User: What is the target, and where does the binder sit?

Expert: It is a polysaccharide deacetylase family protein from Actinomycetes. The site spans loops, strands and helices, and is rich in acidic residues, histidines and aromatic rings. All structures and binding effects here are inferred by computation, not observed.

User: The target sequence is: MVTGTLSSGSEPEPMGATDQQASDGGGTNEVIHQVDTDDRVIFVTIDDGHYPSPRALDLVREHQMPVSLFLNAEPVRLHASYFEEYVALGNRVHSHTMNHPDLRQLAPAGQEEEICGMVEMLQENFDPSAIGSLLRAPYGASDASTAEAAAACDITTVVHWSGTAEDGHVSLAHGDELLPGDIILTHFTDDLPANLEQIQRMADEAGLTIARLEDYL

The starting nanobody is: ELQLVESGGGLVQAGGSLTVSCAASGSTSSIYLAGWSRQAPGKERELVAEINIYGIINYADTVKGRFTISRDNAKNTLYLQMNSLKPEDTAMYYCAAAFLDRPPPDKYNYWGQGTQVTVSG

Co-folded model of the target and the binder:
């Protein structure tokens, strides 16, 4: 189950294109669950990297679907060329820590090692332009030490989610319908093709476009 | 479908040791996360120890230093070695697993039937 969907969300007043000031590039204390935007868009994020499905890649290519990848170290060591195909389509790769620990169980130096180590792994395997500055904490579990560690690793935003896709089904924290700004979590698993197809269908039915998360952060 | 069967529970005196085992069977590839939880009568189930696919281990504070989780992939078996047992360790011990990175509260979606550990004295 998605950690970012633990509480039923109350629907806030509709938010226009946010008038919140862009931070000075300062903190990584912000944990976002969705993007605050007037645009009719949603975002697809894919974690871990364990099952390099050729069909999932075909679907991303066919739909020209922007996706954001949050990868662990071993999948990159084993399957870098698979993820490079996503990068070649314009998608970016981000840290999901080296070994997927619960970061809250680690001392601050250990959190830095996990977060920064993954950034270094990405730098070793992908073109610099493809490497993003986002972090997704394992299990959606973070604390104040995580914010400090992320900042030390030049992470600009910690990204949670407002919905999940598993077994071909999308579950949303706030209700039954996709809303503008929703961030959908899915995983590199054997059901990823079905998950991507369902996200696309729901977006089409709602009049929403799947957009590139990094353009909005 | 993954099936988990615990064994090795029993009665042991305080200060003693016991190992419980969890045999996994079924037609699946790698288990992403595996662990042990326990439930004493009238209490909520609580995580005791877990090990992820990369070998990262977490322990509950109440068992750290006394319990050791391990895995034998050749036998598809998960172990919990419990040393320096205390009466408060008395509980039904459950093996649990997941095939993907599931967020809380439902990190585990496969559960065994449990094995009773009773610590006397």
């Amino acid at each position: 189950m998605v950690t970012g969907t633990l509480s039923s969300g109350s629907e806030p007043e509709p938010m226009g294109a946010t008038d919140q000031q862009a931070s000075d590039g300062g903190g990584t204390n912000e944990v976002i669950h969705q993007v605050d935007t007037d645009d009719r868009v949603i975002f697809v994020t894919i974690d871990d990297g364990h099952y390099p499905s050729p069909r999932a890649l075909d679907l991303v290519r066919e739909h020209q679907m922007p996706v954001s990848l949050f990868l662990n170290a071993e999948p990159v060591r084993l399957h870098a060329s698979y993820f490079e195909e996503y990068v070649a389509l314009g998608n970016r790769v981000h840290s999901h820590t080296m070994n997927h620990p619960d970061l809250r169980q680690l001392a601050p130096a250990g959190q830095e090692e996990e977060i920064c180590g993954m950034v270094e792994m990405l730098q070793e395997n992908f073109d610099p332009s493809a490497i993003g500055s986002l972090l997704r904490a394992p299990y959606g579990a973070s604390d104040a030490s995580t914010a400090e560690a992320a900042a030390a690793c030049d992470i600009t935003t910690v990204v949670h989610w407002s919905g999940t896709a598993e077994d071909g089904h999308v579950s949303l924290a706030h209700g039954d319908e996709l809303l503008p700004g929703d961030i959908i979590l899915t995983h590199f698993t054997d059901d990823l093709p079905a998950n991507l197809e369902q996200i696309q269908r729901m977006a089409d039915e709602a009049g929403l476009t799947i957009a590139r998360l990094e353009d909005y952060l | 479908e993954l099936q988990l069967v615990e064994s090795g529970g029993g009665l042991v005196q305080a200060g003693g040791s016991l190992t419980v085992s969890c045999a996994a069977s079924g037609s699946t590839s790698s288990i992403y996360l595996a662990g042990w939880s326990r439930q004493a009568p009238g209490k909520e189930r609580e995580l005791v120890a877990e090990i992820n696919i990369y070998g990262i281990i977490n322990y509950a504070d109440t068992v750290k230093g006394r319990f050791t989780i391990s895995r034998d992939n050749a036998k598809n078996t998960l172990y919990l070695q419990m040393n320096s047992l205390k009466p408060e360790d008395t509980a039904m011990y459950y093996c649990a697993a997941a095939f993907l990175d599931r967020p809380p509260p439902d990190k585990y979606n496969y559960w065994g039937q449990g094995t009773q550990v009773t610590v006397s004295g």

Numbering is sequential along each chain, with no antibody scheme. Take the best design so far as the reference.

What about D101Y/R102H/D106S, in CDR3? Binder Asp101 hydrogen-bonds to target His96, His100 and His187, close to acidic Asp47 and Asp48. Binder Arg102 pairs with target Glu166, while binder Asp106 has no regular partner.

Expert: This variant is predicted to be damaging, and no reliable pose emerges. Tyrosine may fit poorly among the histidines, but no single change can be blamed.

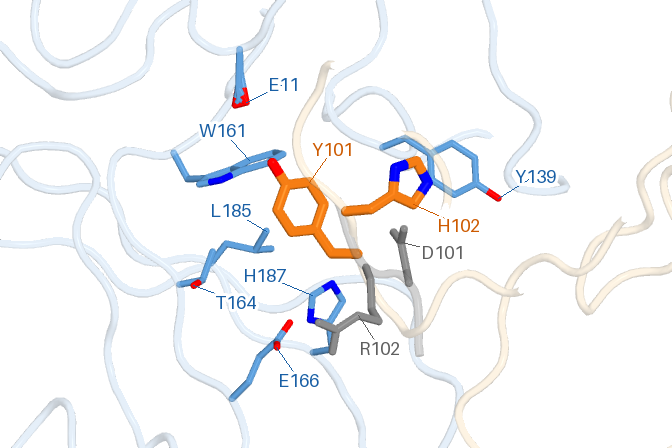
D101Y/R102H near target Tyr139, Glu166 and His187, with old side chains gray, new ones orange and target residues blue. The close-ups each come from a single predicted structure, whose polar contacts are dashed; the description keeps to bonds found in a majority of the models.

User: And Y32W/P103F? In CDR1, Tyr32 rests against target His50 and hydrogen-bonds to His100. In CDR3, Pro103 lies on target Trp161.

Expert: The pair is predicted to be tolerated, with no net gain, so the reference stays. Binder Trp32 adds target Asp48 but loses the hydrogen bond, and binder Phe103 extends to target Thr164, Leu172 and Ala173. The shifted pose also brings new like charges together, possibly offsetting the extra packing.

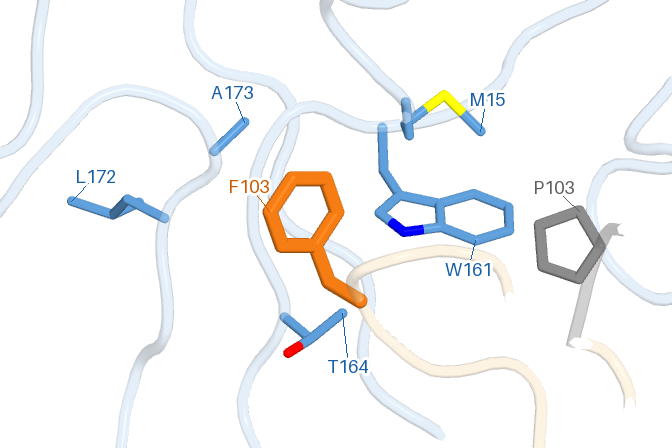
P103F near target Trp161, Thr164 and Leu172, with the old binder overlaid on the new pose.

User: How does S30R/R102T fare? Ser30 in CDR1 has no lasting contact, and binder Arg102 has its salt bridge to target Glu166.

Expert: It is predicted to be advantageous and becomes the reference. In a shifted pose, binder Arg30 forms salt bridges with target Asp167 and Asp191 and lies against Thr189. Binder Thr102 only grazes target Tyr139. Matching that acidic patch plausibly outweighs the lost bridge.

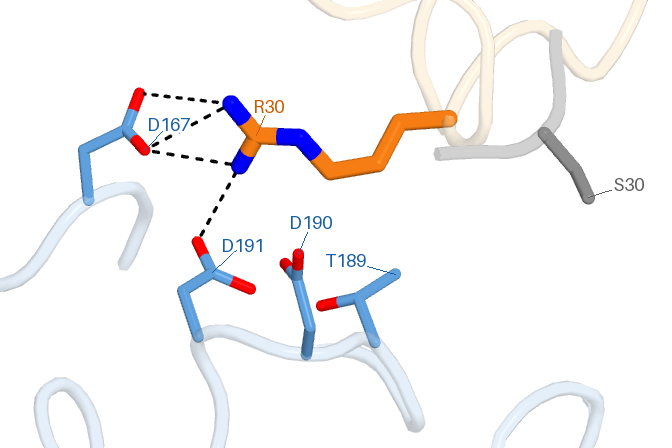
S30R near target Asp167, Thr189 and Asp191, with the old binder overlaid on the new pose.

User: What of A98L/L100N/P103G, all in CDR3? Ala98 has no steady partner, Leu100 touches target Glu166 and His187, and binder Pro103 meets target Trp161.

Expert: Together they are predicted to be advantageous, and all are carried forward. The pose moves: binder Leu98 reaches target Tyr139, binder Asn100 hydrogen-bonds to target Glu166, and the glycine gives up the proline's contact. A hydrophobic group beside a ring and an amide beside an acid may both help.

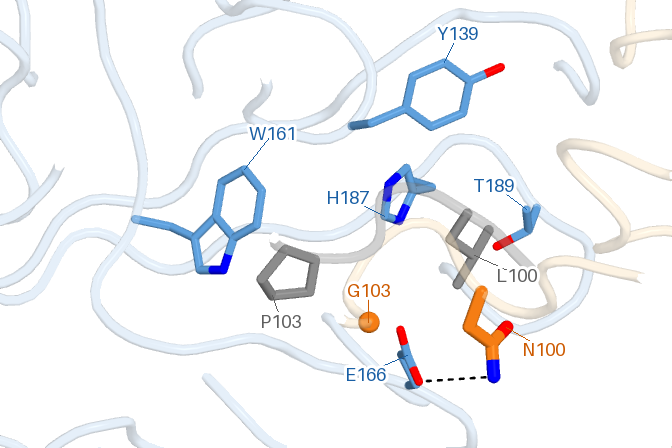
L100N/P103G near target Trp161, Glu166 and His187.

User: And Y54W? Tyr54, in CDR2, hydrogen-bonds to target Asn72 and nestles against Glu74, Pro75, Asn99 and His100.

Expert: That change is predicted to be severely damaging. Tryptophan keeps most neighbours but loses target Asn99 and the bond to Asn72, suggesting that a larger ring cannot replace the tyrosine hydroxyl.

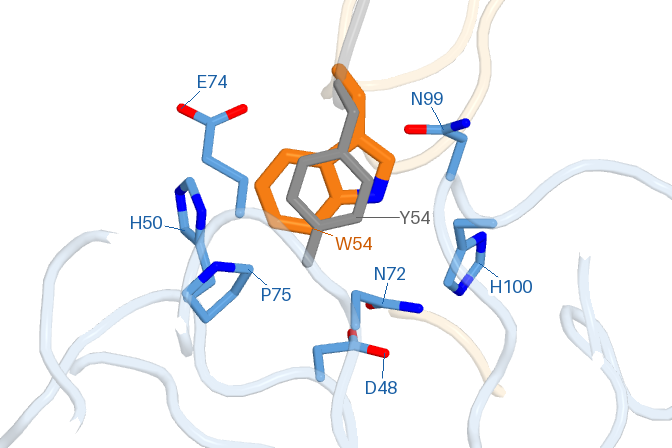
Y54W near target Asn72, Glu74, Pro75 and Asn99.

User: What does N100R do? Binder Asn100 hydrogen-bonds to target Glu166.

Expert: It is predicted to be damaging, so asparagine stays. The arginine forms salt bridges with target Glu166 and Asp191 and a hydrogen bond to Thr189 as the pose shifts. These attractive contacts do not explain the result.

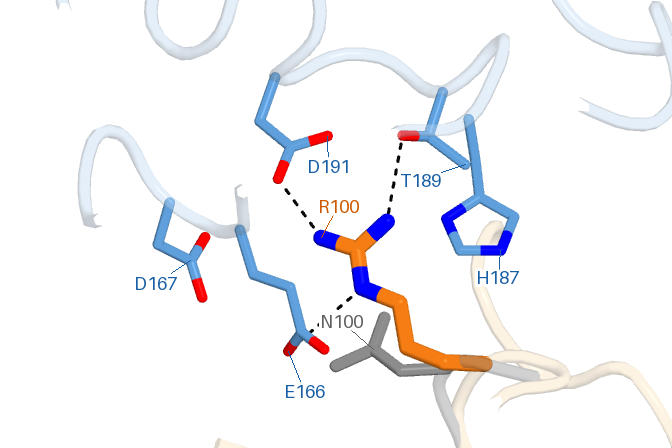
N100R near target Glu166, Thr189 and Asp191, with the old binder overlaid on the new pose.

User: How about Y54L, replacing the tyrosine that spans target Asn72, Glu74, Pro75, Asn99 and His100?

Expert: Leucine is predicted to be highly damaging. It touches only target Asn72 and Pro75, with no hydrogen bond, and binder Asn52 loses its bond to the target His100 backbone. It probably lacks both the reach and the polarity needed.

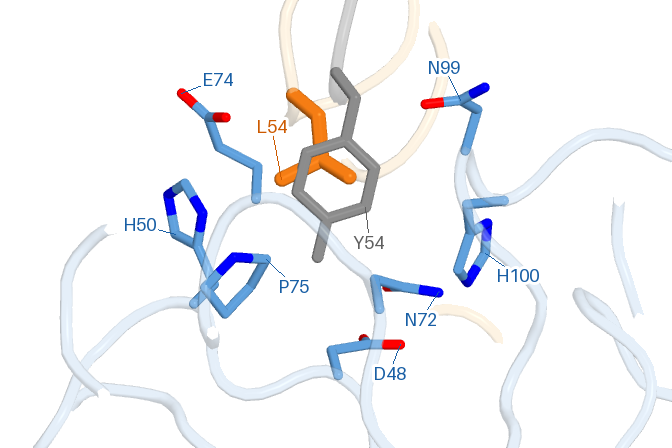
Y54L near target Asn72, Pro75 and His100.

User: And S29N? Ser29, in CDR1, just brushes target His50 and Asp190.

Expert: This one is predicted to be neutral and is not kept. The pose shifts, but asparagine only skims the same residues and target Tyr51, apparently adding little.

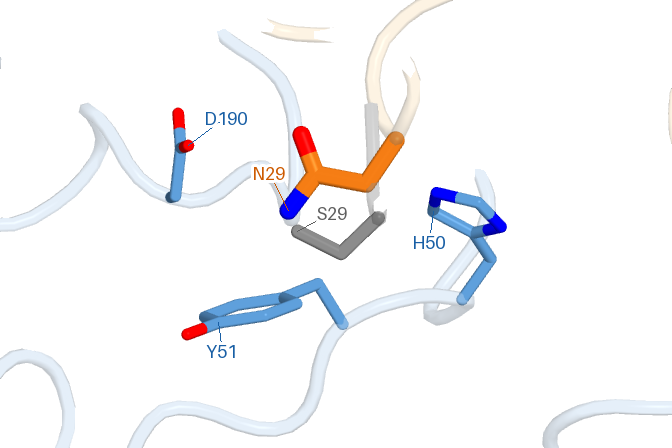
S29N near target His50, Tyr51 and Asp190.

User: What about Y32L/Y54L/I56V? Binder Tyr32 now hydrogen-bonds to target Asp48 and touches His187. Binder Tyr54 bonds to target Asn72, and Ile56 in CDR2 leans on target Asn99.

Expert: The combination is predicted to be strongly damaging. Both tyrosine hydrogen bonds vanish in a shifted pose, and binder Leu32 makes only glancing contacts, while the valine still meets target Asn99. Y54L was costly alone, so the others' share is unclear.

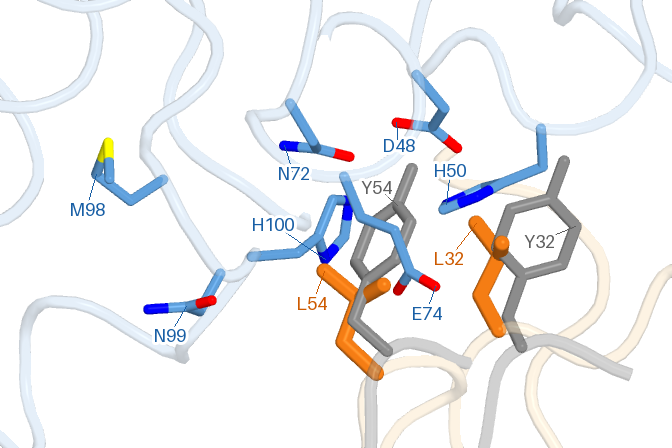
Y32L/Y54L near target Asp48, His50, Asn72 and Asn99.

User: And K107E? Lys107, in CDR3, has no persistent target contact in the reference.

Expert: The charge reversal is predicted to be advantageous and joins the reference. Glutamate finds no steady partner either. Binder Tyr32 gains packing against target His100, while binder Asn52 loses its bond to that residue's backbone. The contacts offer no clear explanation.

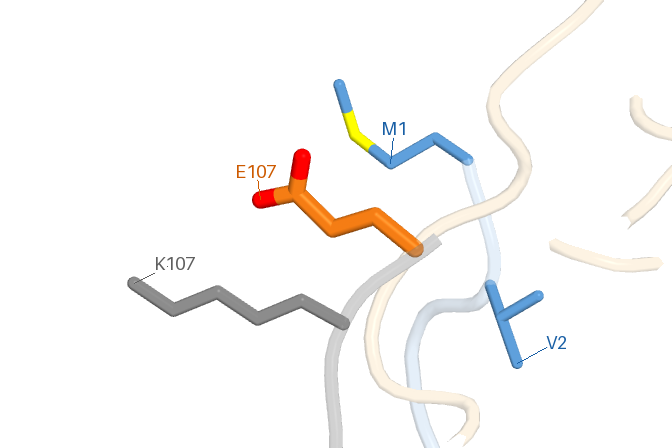
K107E with target Met1 and Val2.

User: How does S29Y/N52R/N58G compare? Binder Ser29 now hydrogen-bonds to target His50 and Asp190 and touches Tyr51. In CDR2, Asn52 bonds to the target Asn99 backbone, and binder Asn58 has no regular contact.

Expert: This set is predicted to be damaging. Binder Tyr29 keeps target His50 and Tyr51 but loses Asp190. The arginine merely brushes target Tyr139, and the glycine target Leu6 and Ser7. Losing the bonds made by small polar side chains is a likely cost.

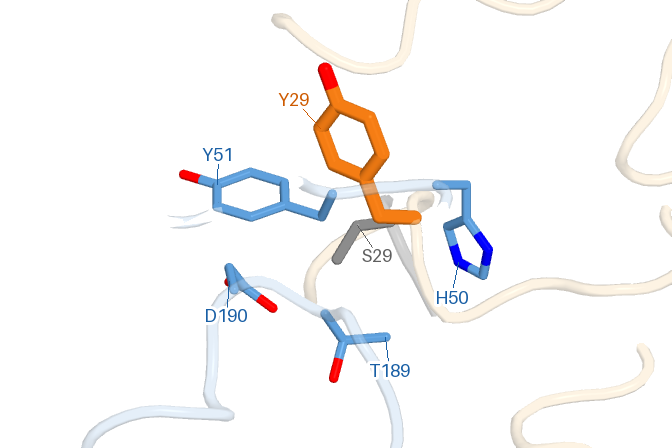
S29Y near target His50, Tyr51 and Asp190.

User: What of N109D? Asn109, in CDR3, makes no steady contact with the target.

Expert: Aspartate is predicted to be advantageous, giving a new reference. It has no steady contact itself, but binder Asp101 gains a hydrogen bond to target His96, and binder Thr102 one to target Glu166. The effect may be indirect, through the loop's conformation.

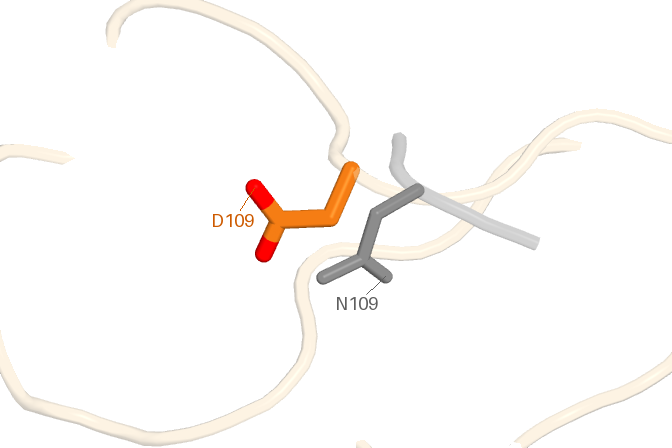
N109D, with no target residue close enough to draw.

User: And R30T/G103P? Binder Arg30 bridges target Asp167 and Asp191, while binder Gly103 grazes target Tyr139.

Expert: The pair is predicted to be very damaging. Threonine only skims target Thr189, and proline adds no contact. The pose shifts, and binder Ser29 loses its hold on target His50 and Tyr51. The missing salt bridges probably contribute, though proline may also strain CDR3.

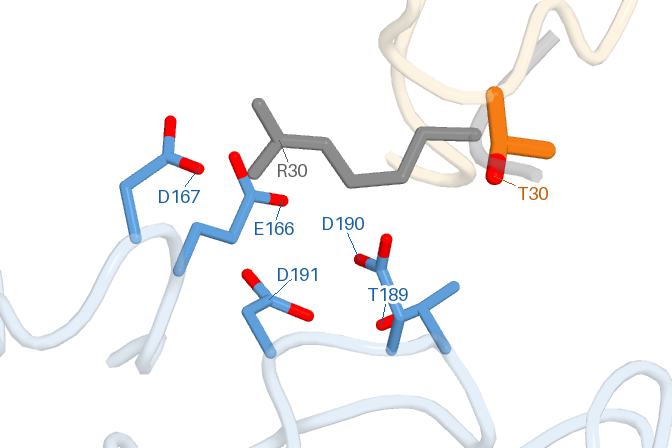
R30T near target Asp167, Thr189 and Asp191.

User: What happens with P104F? Pro104, in CDR3, lightly touches target Arg104 and Tyr139.

Expert: It is predicted to be severely damaging. Phenylalanine finds no stable partner, the pose moves, and binder Ser29 loses its bonds to target Asp190. Proline may matter here for shaping the loop more than for contact.

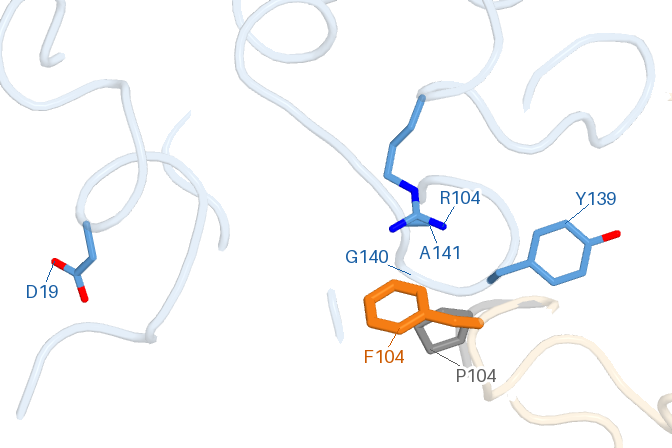
P104F near target Arg104, Tyr139 and Ala141.

User: And S29F/T102G/G103R? Binder Ser29 bonds to target His50 and Asp190. Binder Thr102 touches target Thr164 and bonds to Glu166, and binder Gly103 brushes target Tyr139.

Expert: These changes are predicted to be strongly damaging. Phenylalanine retains only target Tyr51, and the other new residues make faint contacts. In the shifted pose, binder Asn100 leaves target Glu166 for His100 and His187. Disrupting hydrogen bonds in both loops may explain the loss.

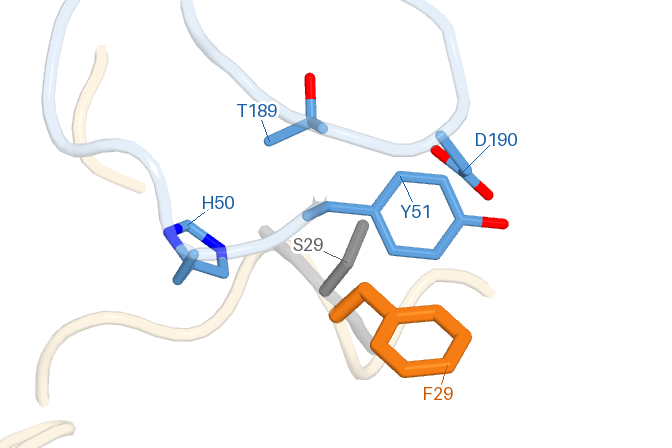
S29F near target His50, Tyr51 and Asp190.

User: What about R30S alone? The arginine pairs with target Asp167 and Asp191 and rests on Thr189.

Expert: The reversion is predicted to be damaging. Serine scarcely reaches target Thr189, the salt bridges disappear, and binder Asn100 and Thr102 lose their bonds to target Glu166. This isolates a contribution from the arginine, probably through its charge and length.

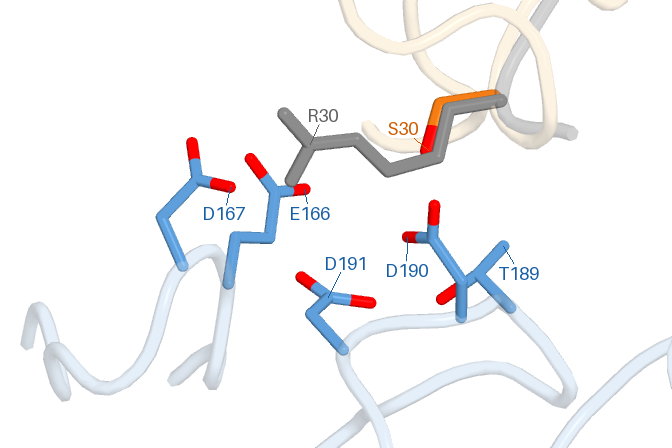
R30S near target Glu166, Asp167 and Asp191.

User: And Y54N/L98I/G103E? Binder Tyr54 bonds to target Asn72 amid broad packing. Binder Leu98 lies against target Tyr139, which binder Gly103 grazes.

Expert: The variant is predicted to be damaging. Binder Asn54 hydrogen-bonds to target His50 and the Asn99 backbone instead. Isoleucine loses target Tyr139, and glutamate only brushes it. The new polar bonds might explain why the setback is milder than with Y54W or Y54L, but the accompanying changes leave that uncertain.

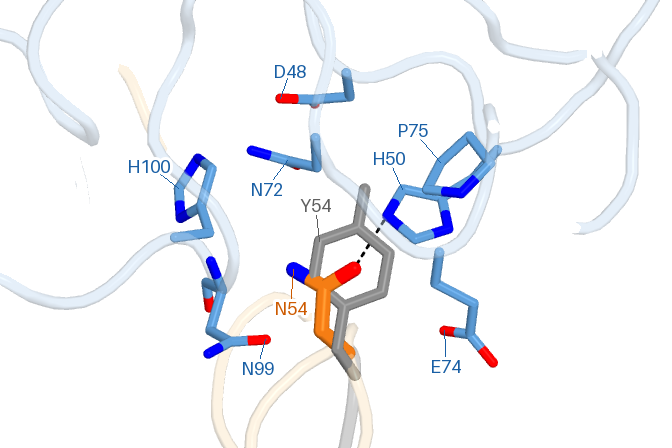
Y54N near target His50, Asn72 and Asn99.

User: Which design is best overall?

Expert: The reference carrying S30R/A98L/L100N/R102T/P103G/K107E/N109D. Together these changes are predicted to be highly advantageous over the start, and the interface is modelled with confidence.

Its sequence is: ELQLVESGGGLVQAGGSLTVSCAASGSTSRIYLAGWSRQAPGKERELVAEINIYGIINYADTVKGRFTISRDNAKNTLYLQMNSLKPEDTAMYYCAALFNDTGPPDEYDYWGQGTQVTVSG

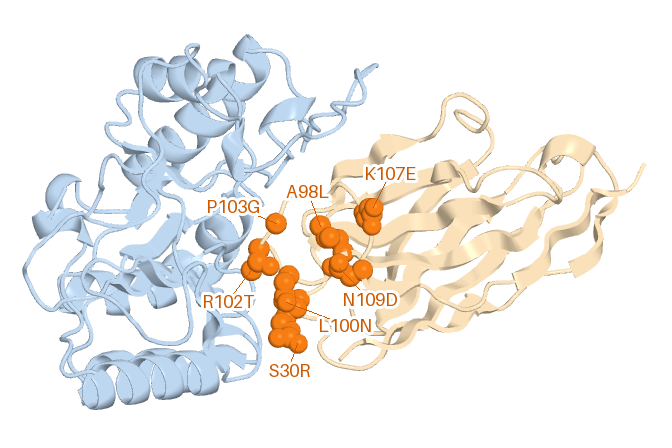
The final complex, with the target pale blue, the binder pale orange and side chains that differ from the start as orange spheres.

User: So what does this target want from a binder?

Expert: In CDR1, the predictions favor arginine at 30 for target Asp167 and Asp191, a small polar residue at 29 beside target Asp190, and an aromatic ring at 32 against target Asp48, His50 and His100. In CDR2, they favor tyrosine at 54, which combines broad packing with a hydrogen bond to target Asn72.

In CDR3, the favored design sets leucine at 98 against target Tyr139, and asparagine at 100 and threonine at 102 against target Glu166. It keeps binder Asp101 among the target's histidines and binder Asp106 paired with target Arg104, though neither is tested alone. Acidic residues at binder positions 107 and 109 are favored without steady contact.

The predictions argue against replacing binder Tyr54, shortening Arg30, putting phenylalanine in place of Pro104 and, less certainly, adding large rings at 29. Nor does an acidic site welcome positive charge everywhere: arginine is favored at binder position 30 but disfavored at 100, despite forming salt bridges at both.